Engineer: The target is a bacterial SIS domain-containing protein: MKNFFRSFNDSVHQAVGCLVVTNRGGQIIENEQAFRELCGISRGIQEQGRKQYLVGNGASASFANHMALDWTKNGGVPSHAFSDSSLLTAMGNDLGYEEAFSAPLSWYAKSGDLLITISSSGNSPNIIRTIDTARKKGMGVITLSGLRPDNQSRQLGDLNLYTGAKTYGVVECAHQILLHAWLDLFIGIEEWSTGDFQNMRQVRD

The starting nanobody, numbered sequentially, is: QVQLQESGGGLVQAGGSLRLSCAASGSSSLFTFMGWYRQAPGKQREFVAISLLDMRDYAGSVKGRFTISRDNAKNTVYLQMNSLEPEDTAVYYCNVYYGLDSYWGQGTQVTVSA

Analyst: Every structure and binding outcome here is computed rather than measured.

Engineer: The first design swaps the binder's D54→Y in CDR2, and G99→T and L100→I in CDR3. What's the predicted effect on binding?

Analyst: Negative. Neither this design nor the start docks reliably, so there are no contacts to explain it. The start remains the incumbent.

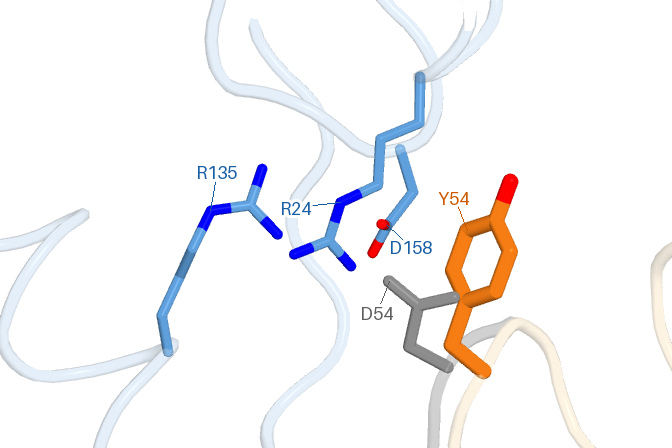
D54→Y near target R24, R135 and D158, with the old side chain gray, the new one orange and target residues blue. Each close-up shows one of several predicted models, with close polar atoms joined by dashes; the discussion ignores those that don't recur across predictions.

Engineer: Tell me whether L30→S, in CDR1, gains or loses predicted affinity.

Analyst: It loses affinity. The binder still has no settled position, so the cause is unclear.

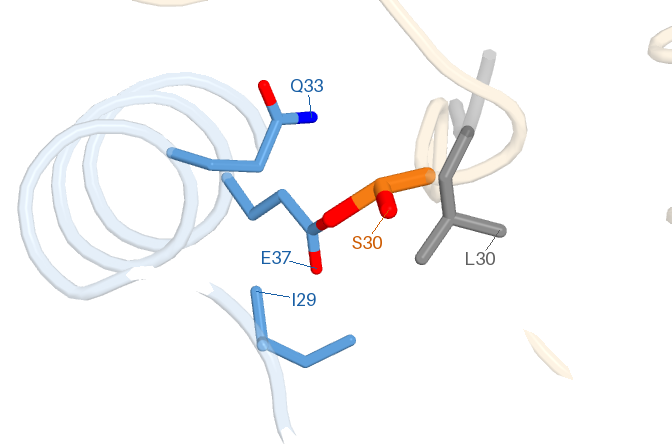
L30→S near target I29, Q33 and E37.

Engineer: Indicate whether L53→R, in CDR2, raises, lowers or preserves modelled binding.

Analyst: Lowers it, again without a dependable structure to interpret.

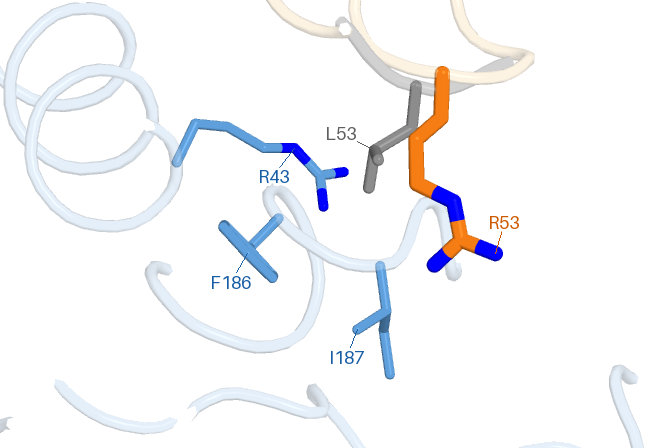
L53→R near target R43, F186 and I187, with the old binder laid onto the new pose.

Engineer: What's the expected effect of Y98→N, in CDR3?

Analyst: Negative. The placement is too uncertain to say what the ring contributed.

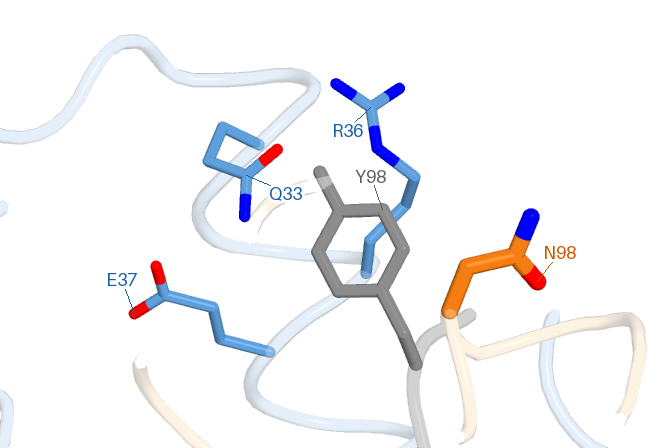
Y98→N near target Q33, R36 and E37.

Engineer: Does G99→Q gain or lose predicted affinity?

Analyst: It loses affinity, and no credible binding mode emerges.

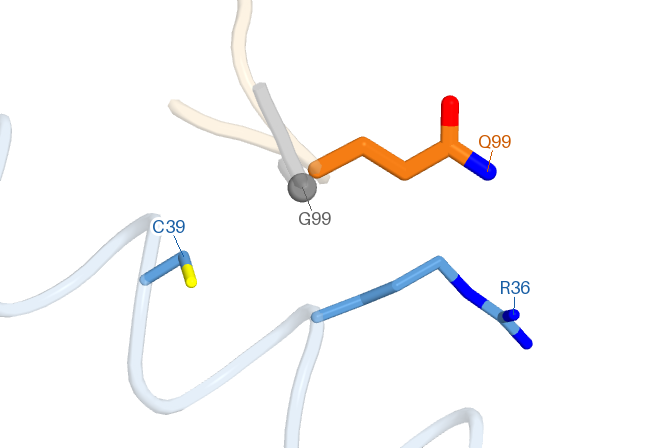
G99→Q near target R36 and C39.

Engineer: Does L100→P raise, lower or preserve computed binding?

Analyst: Raises it greatly, and this becomes the incumbent. The binder now docks convincingly, with P100 against target L185. Proline restricts the backbone and may hold CDR3 in a shape that fits, which leucine cannot enforce.

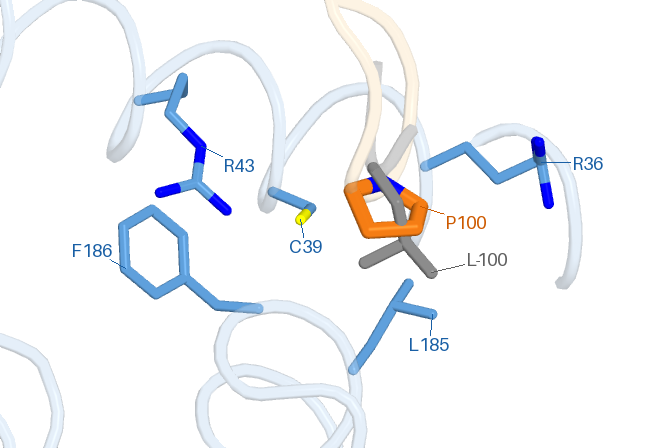
L100→P near target R36, C39, R43 and L185.

Engineer: In CDR1, T32 touches target E37 and I41, hydrogen-bonding to E37 through both side chain and backbone. What's the predicted effect of T32→G?

Analyst: Positive, so the swap is kept. G32 retains only the backbone bond to E37. Binder F33 gains contact with target Q48, while binder S29 loses a hydrogen bond and packing with target Q33. The contacts alone don't explain the gain; perhaps glycine lets the loop settle more comfortably.

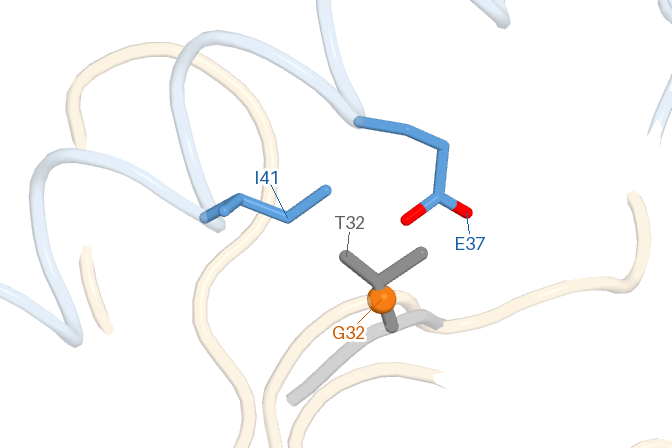
T32→G near target E37 and I41.

Engineer: Binder L52 rests against target I41 and G112. Tell me whether L52→I gains or loses modelled affinity.

Analyst: It loses affinity, so the incumbent stands. I52 lies against target G44 instead. Backbone bonds from binder G32 to target E37 and binder P100 to target R43 disappear, as does F33's contact with Q48. Isoleucine branches closer to the backbone and, among these neighbours, may nudge the binder out of place.

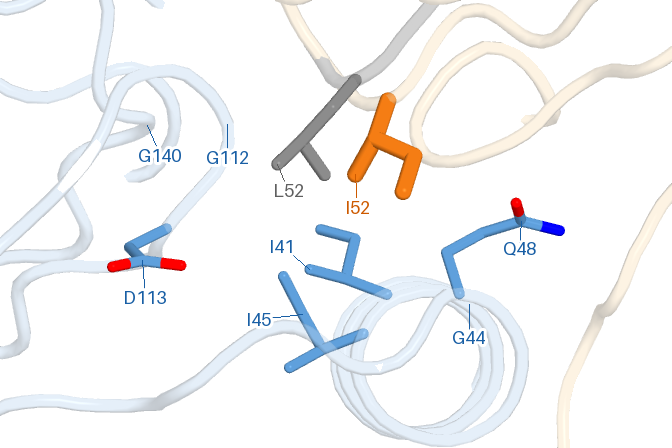
L52→I near target I41, G44, I45 and G112.

Engineer: Binder S29's backbone bonds to target Q33, Y98 lies across target Q33, R36 and E37, and G99 bonds backbone to backbone with target R36. Do S29→M, Y98→R and G99→L together raise, lower or preserve predicted binding?

Analyst: They lower it sharply, and reliable docking is lost. Arginine may be repelled by target R36, and leucine may crowd the backbone bond, but no single swap can be blamed.

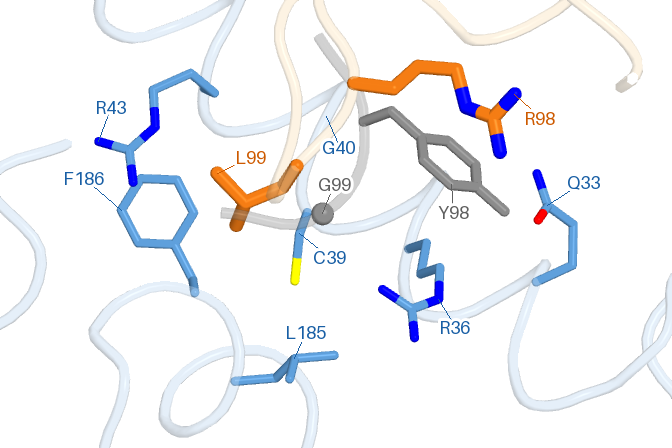
G99→L and Y98→R near target Q33, R36, C39 and L185.

Engineer: Binder L30 touches target I29 and E37. D54 forms a salt bridge with target R24 but sits near the like-charged target D158, and Y98 covers target Q33, R36 and E37. What's the computed effect of L30→S, D54→S and Y98→W?

Analyst: Positive, and all three carry forward. W98 covers the same residues, S30 grazes E37, and S54 only brushes target R24, R135 and D158. Binder S27 replaces S28 in bonding to Q33, and binder L52 and P100 gain packing on target I45 and L185, respectively. Binder F31 loses its backbone bond to E37, and F33 its contact with Q48.

The broader ring or relief of charge repulsion could be responsible. L30→S alone hurt the start, so it is either tolerated differently here or outweighed.

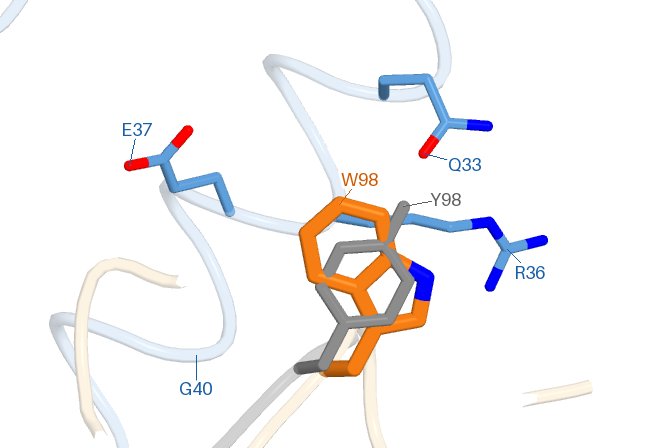
Y98→W near target Q33, R36, E37 and G40.

Engineer: Binder F33 touches target G44, L52 meets target I41 and I45, and D57 forms a salt bridge with target R50. With F33→A, L52→I and D57→I, is affinity predicted to rise or fall?

Analyst: It rises by a large margin, giving a new incumbent. A33 only skims target G40 and I41, I52 spans target I41, G44 and I45, and I57 lies along target Q48 and R50. Binder S30 gains a hydrogen bond to target E37, framework F47 reaches Q48, and L53 shifts from target G140 to L159. Binder Y37 loses its bond to Q48.

Removing the bulky ring may make room for I52 over G44, which would explain why L52→I fared badly alone. The individual contributions aren't separable, though.

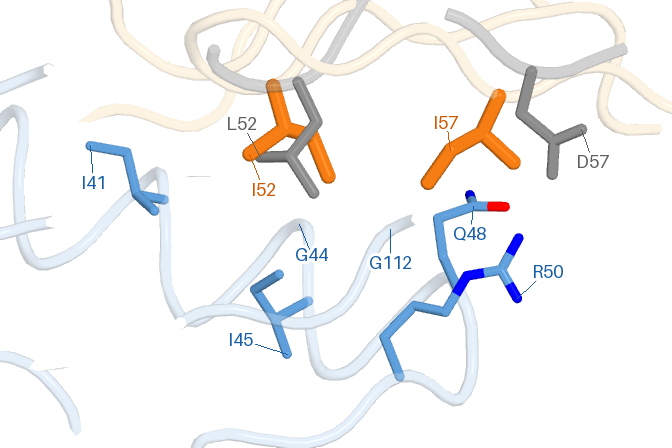
L52→I and D57→I near target I41, G44, I45, Q48 and R50.

Engineer: Binder S27 bonds to target Q33, I50 touches target Q48, and Y97 lies over target G40, R43, G44 and E47. Indicate whether S27→G, I50→P and Y97→V raise, lower or preserve expected binding.

Analyst: They lower it severely, leaving no trustworthy pose. Valine probably cannot cover the helix as tyrosine does, and proline may distort the strand entering CDR2, but any of the three could contribute.

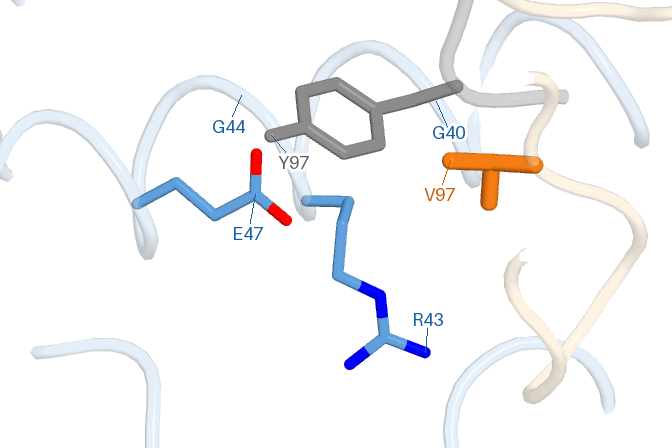
Y97→V near target G40, R43, G44 and E47.

Engineer: The incumbent's I57 lies along target Q48 and R50. What's the predicted effect of I57→Q?

Analyst: Neutral, so isoleucine stays. Q57 makes only glancing contact with target Q48, R50, S111 and G112. Binder M55 picks up target G138, while L53 loses target L159. Close hydrophobic packing at 57 appears dispensable.

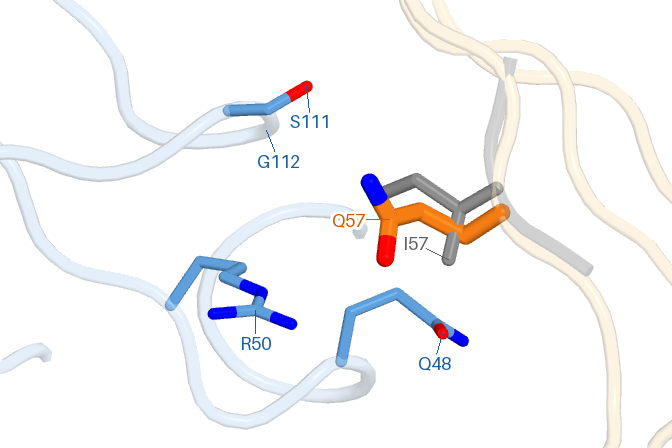
I57→Q near target Q48, R50, S111 and G112.

Engineer: Binder G99 shares a backbone hydrogen bond with target R36. Does G99→A gain or lose computed affinity?

Analyst: It loses affinity. A99 still bonds to R36 and adds contacts with target C39 and L185. Binder Y97 gains target C39 and a bond to target R43 but leaves G44 and E47, and binder L53 loses target L159. Even a methyl group seems to shift the binder along this helix, consistent with every larger residue tried here appearing in a poorer design.

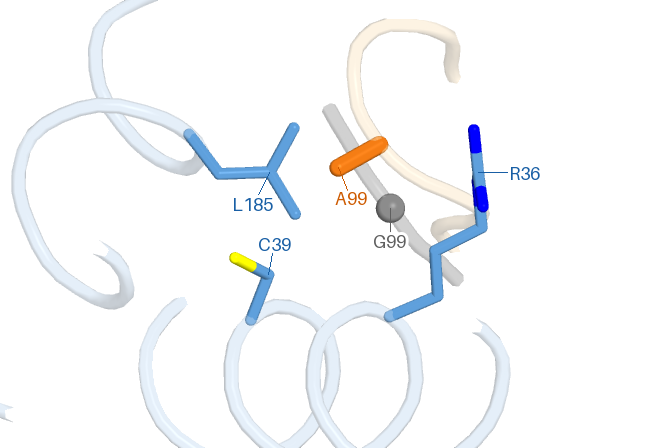
G99→A near target R36, C39 and L185.

Engineer: Binder I52 covers target I41, G44 and I45, Y97 covers target G40, R43, G44 and E47, and P100 meets target L185. Do I52→H, Y97→A and P100→L raise, lower or preserve modelled binding?

Analyst: They lower it drastically, and the binder has no clear placement. Plausibly, histidine suits the hydrophobic patch poorly, alanine leaves a gap and leucine loosens CDR3, though their effects can't be separated.

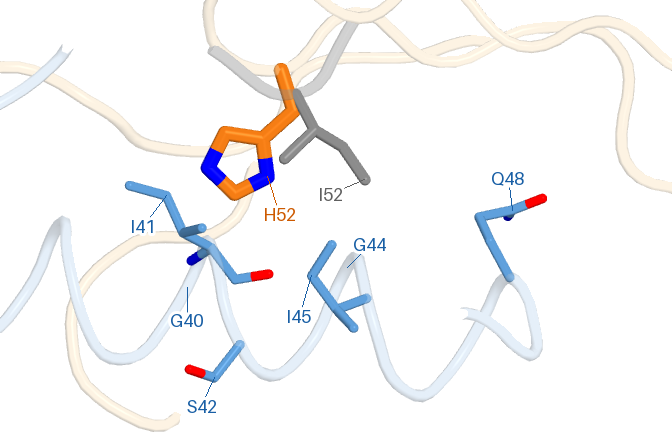
I52→H near target I41, G44 and I45, with the variant laid onto the earlier design's pose.

Engineer: Which design is best overall?

Analyst: The one carrying L30→S, T32→G, F33→A, L52→I, D54→S, D57→I, Y98→W and L100→P. It has a confidently modelled interface and is predicted to bind far better than the start: QVQLQESGGGLVQAGGSLRLSCAASGSSSSFGAMGWYRQAPGKQREFVAISILSMRIYAGSVKGRFTISRDNAKNTVYLQMNSLEPEDTAVYYCNVYWGPDSYWGQGTQVTVSA

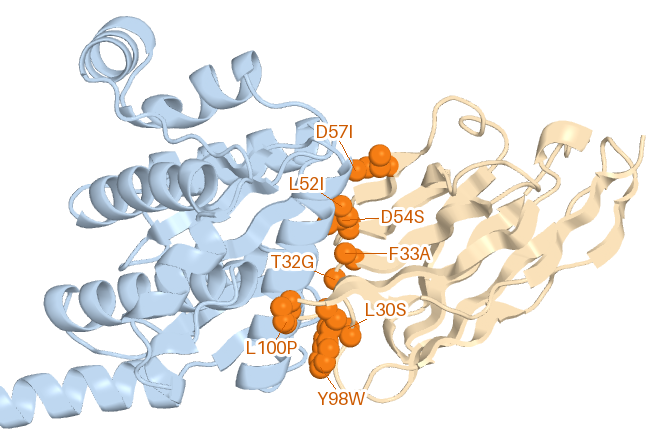
The final complex, with the target pale blue, the binder pale orange and side chains that differ from the start as orange spheres.

Engineer: What does this target want from a binder?

Analyst: The predictions favor a close fit along the target's helical surface from Q33 to Q48, where G40 and G44 leave room for binder side chains. In CDR3, that means aromatic rings at 97 and 98, glycine at 99 against the backbone of target R36, and proline at 100 beside target L185.

In CDR2, they favor hydrophobic side chains: I52 and L53 around target I41, M55 by target M139, and I50, with framework F47, on target Q48. Uncharged residues at 54 and 57 accompany better designs despite the lost salt bridges, though those gains come from combined swaps. In CDR1, they favor small residues at 32 and probably 33, with serines meeting target Q33 and E37.

They argue against enlarging 99, replacing P100, removing the rings at 97 or 98, or introducing I52 while the bulky F33 remains.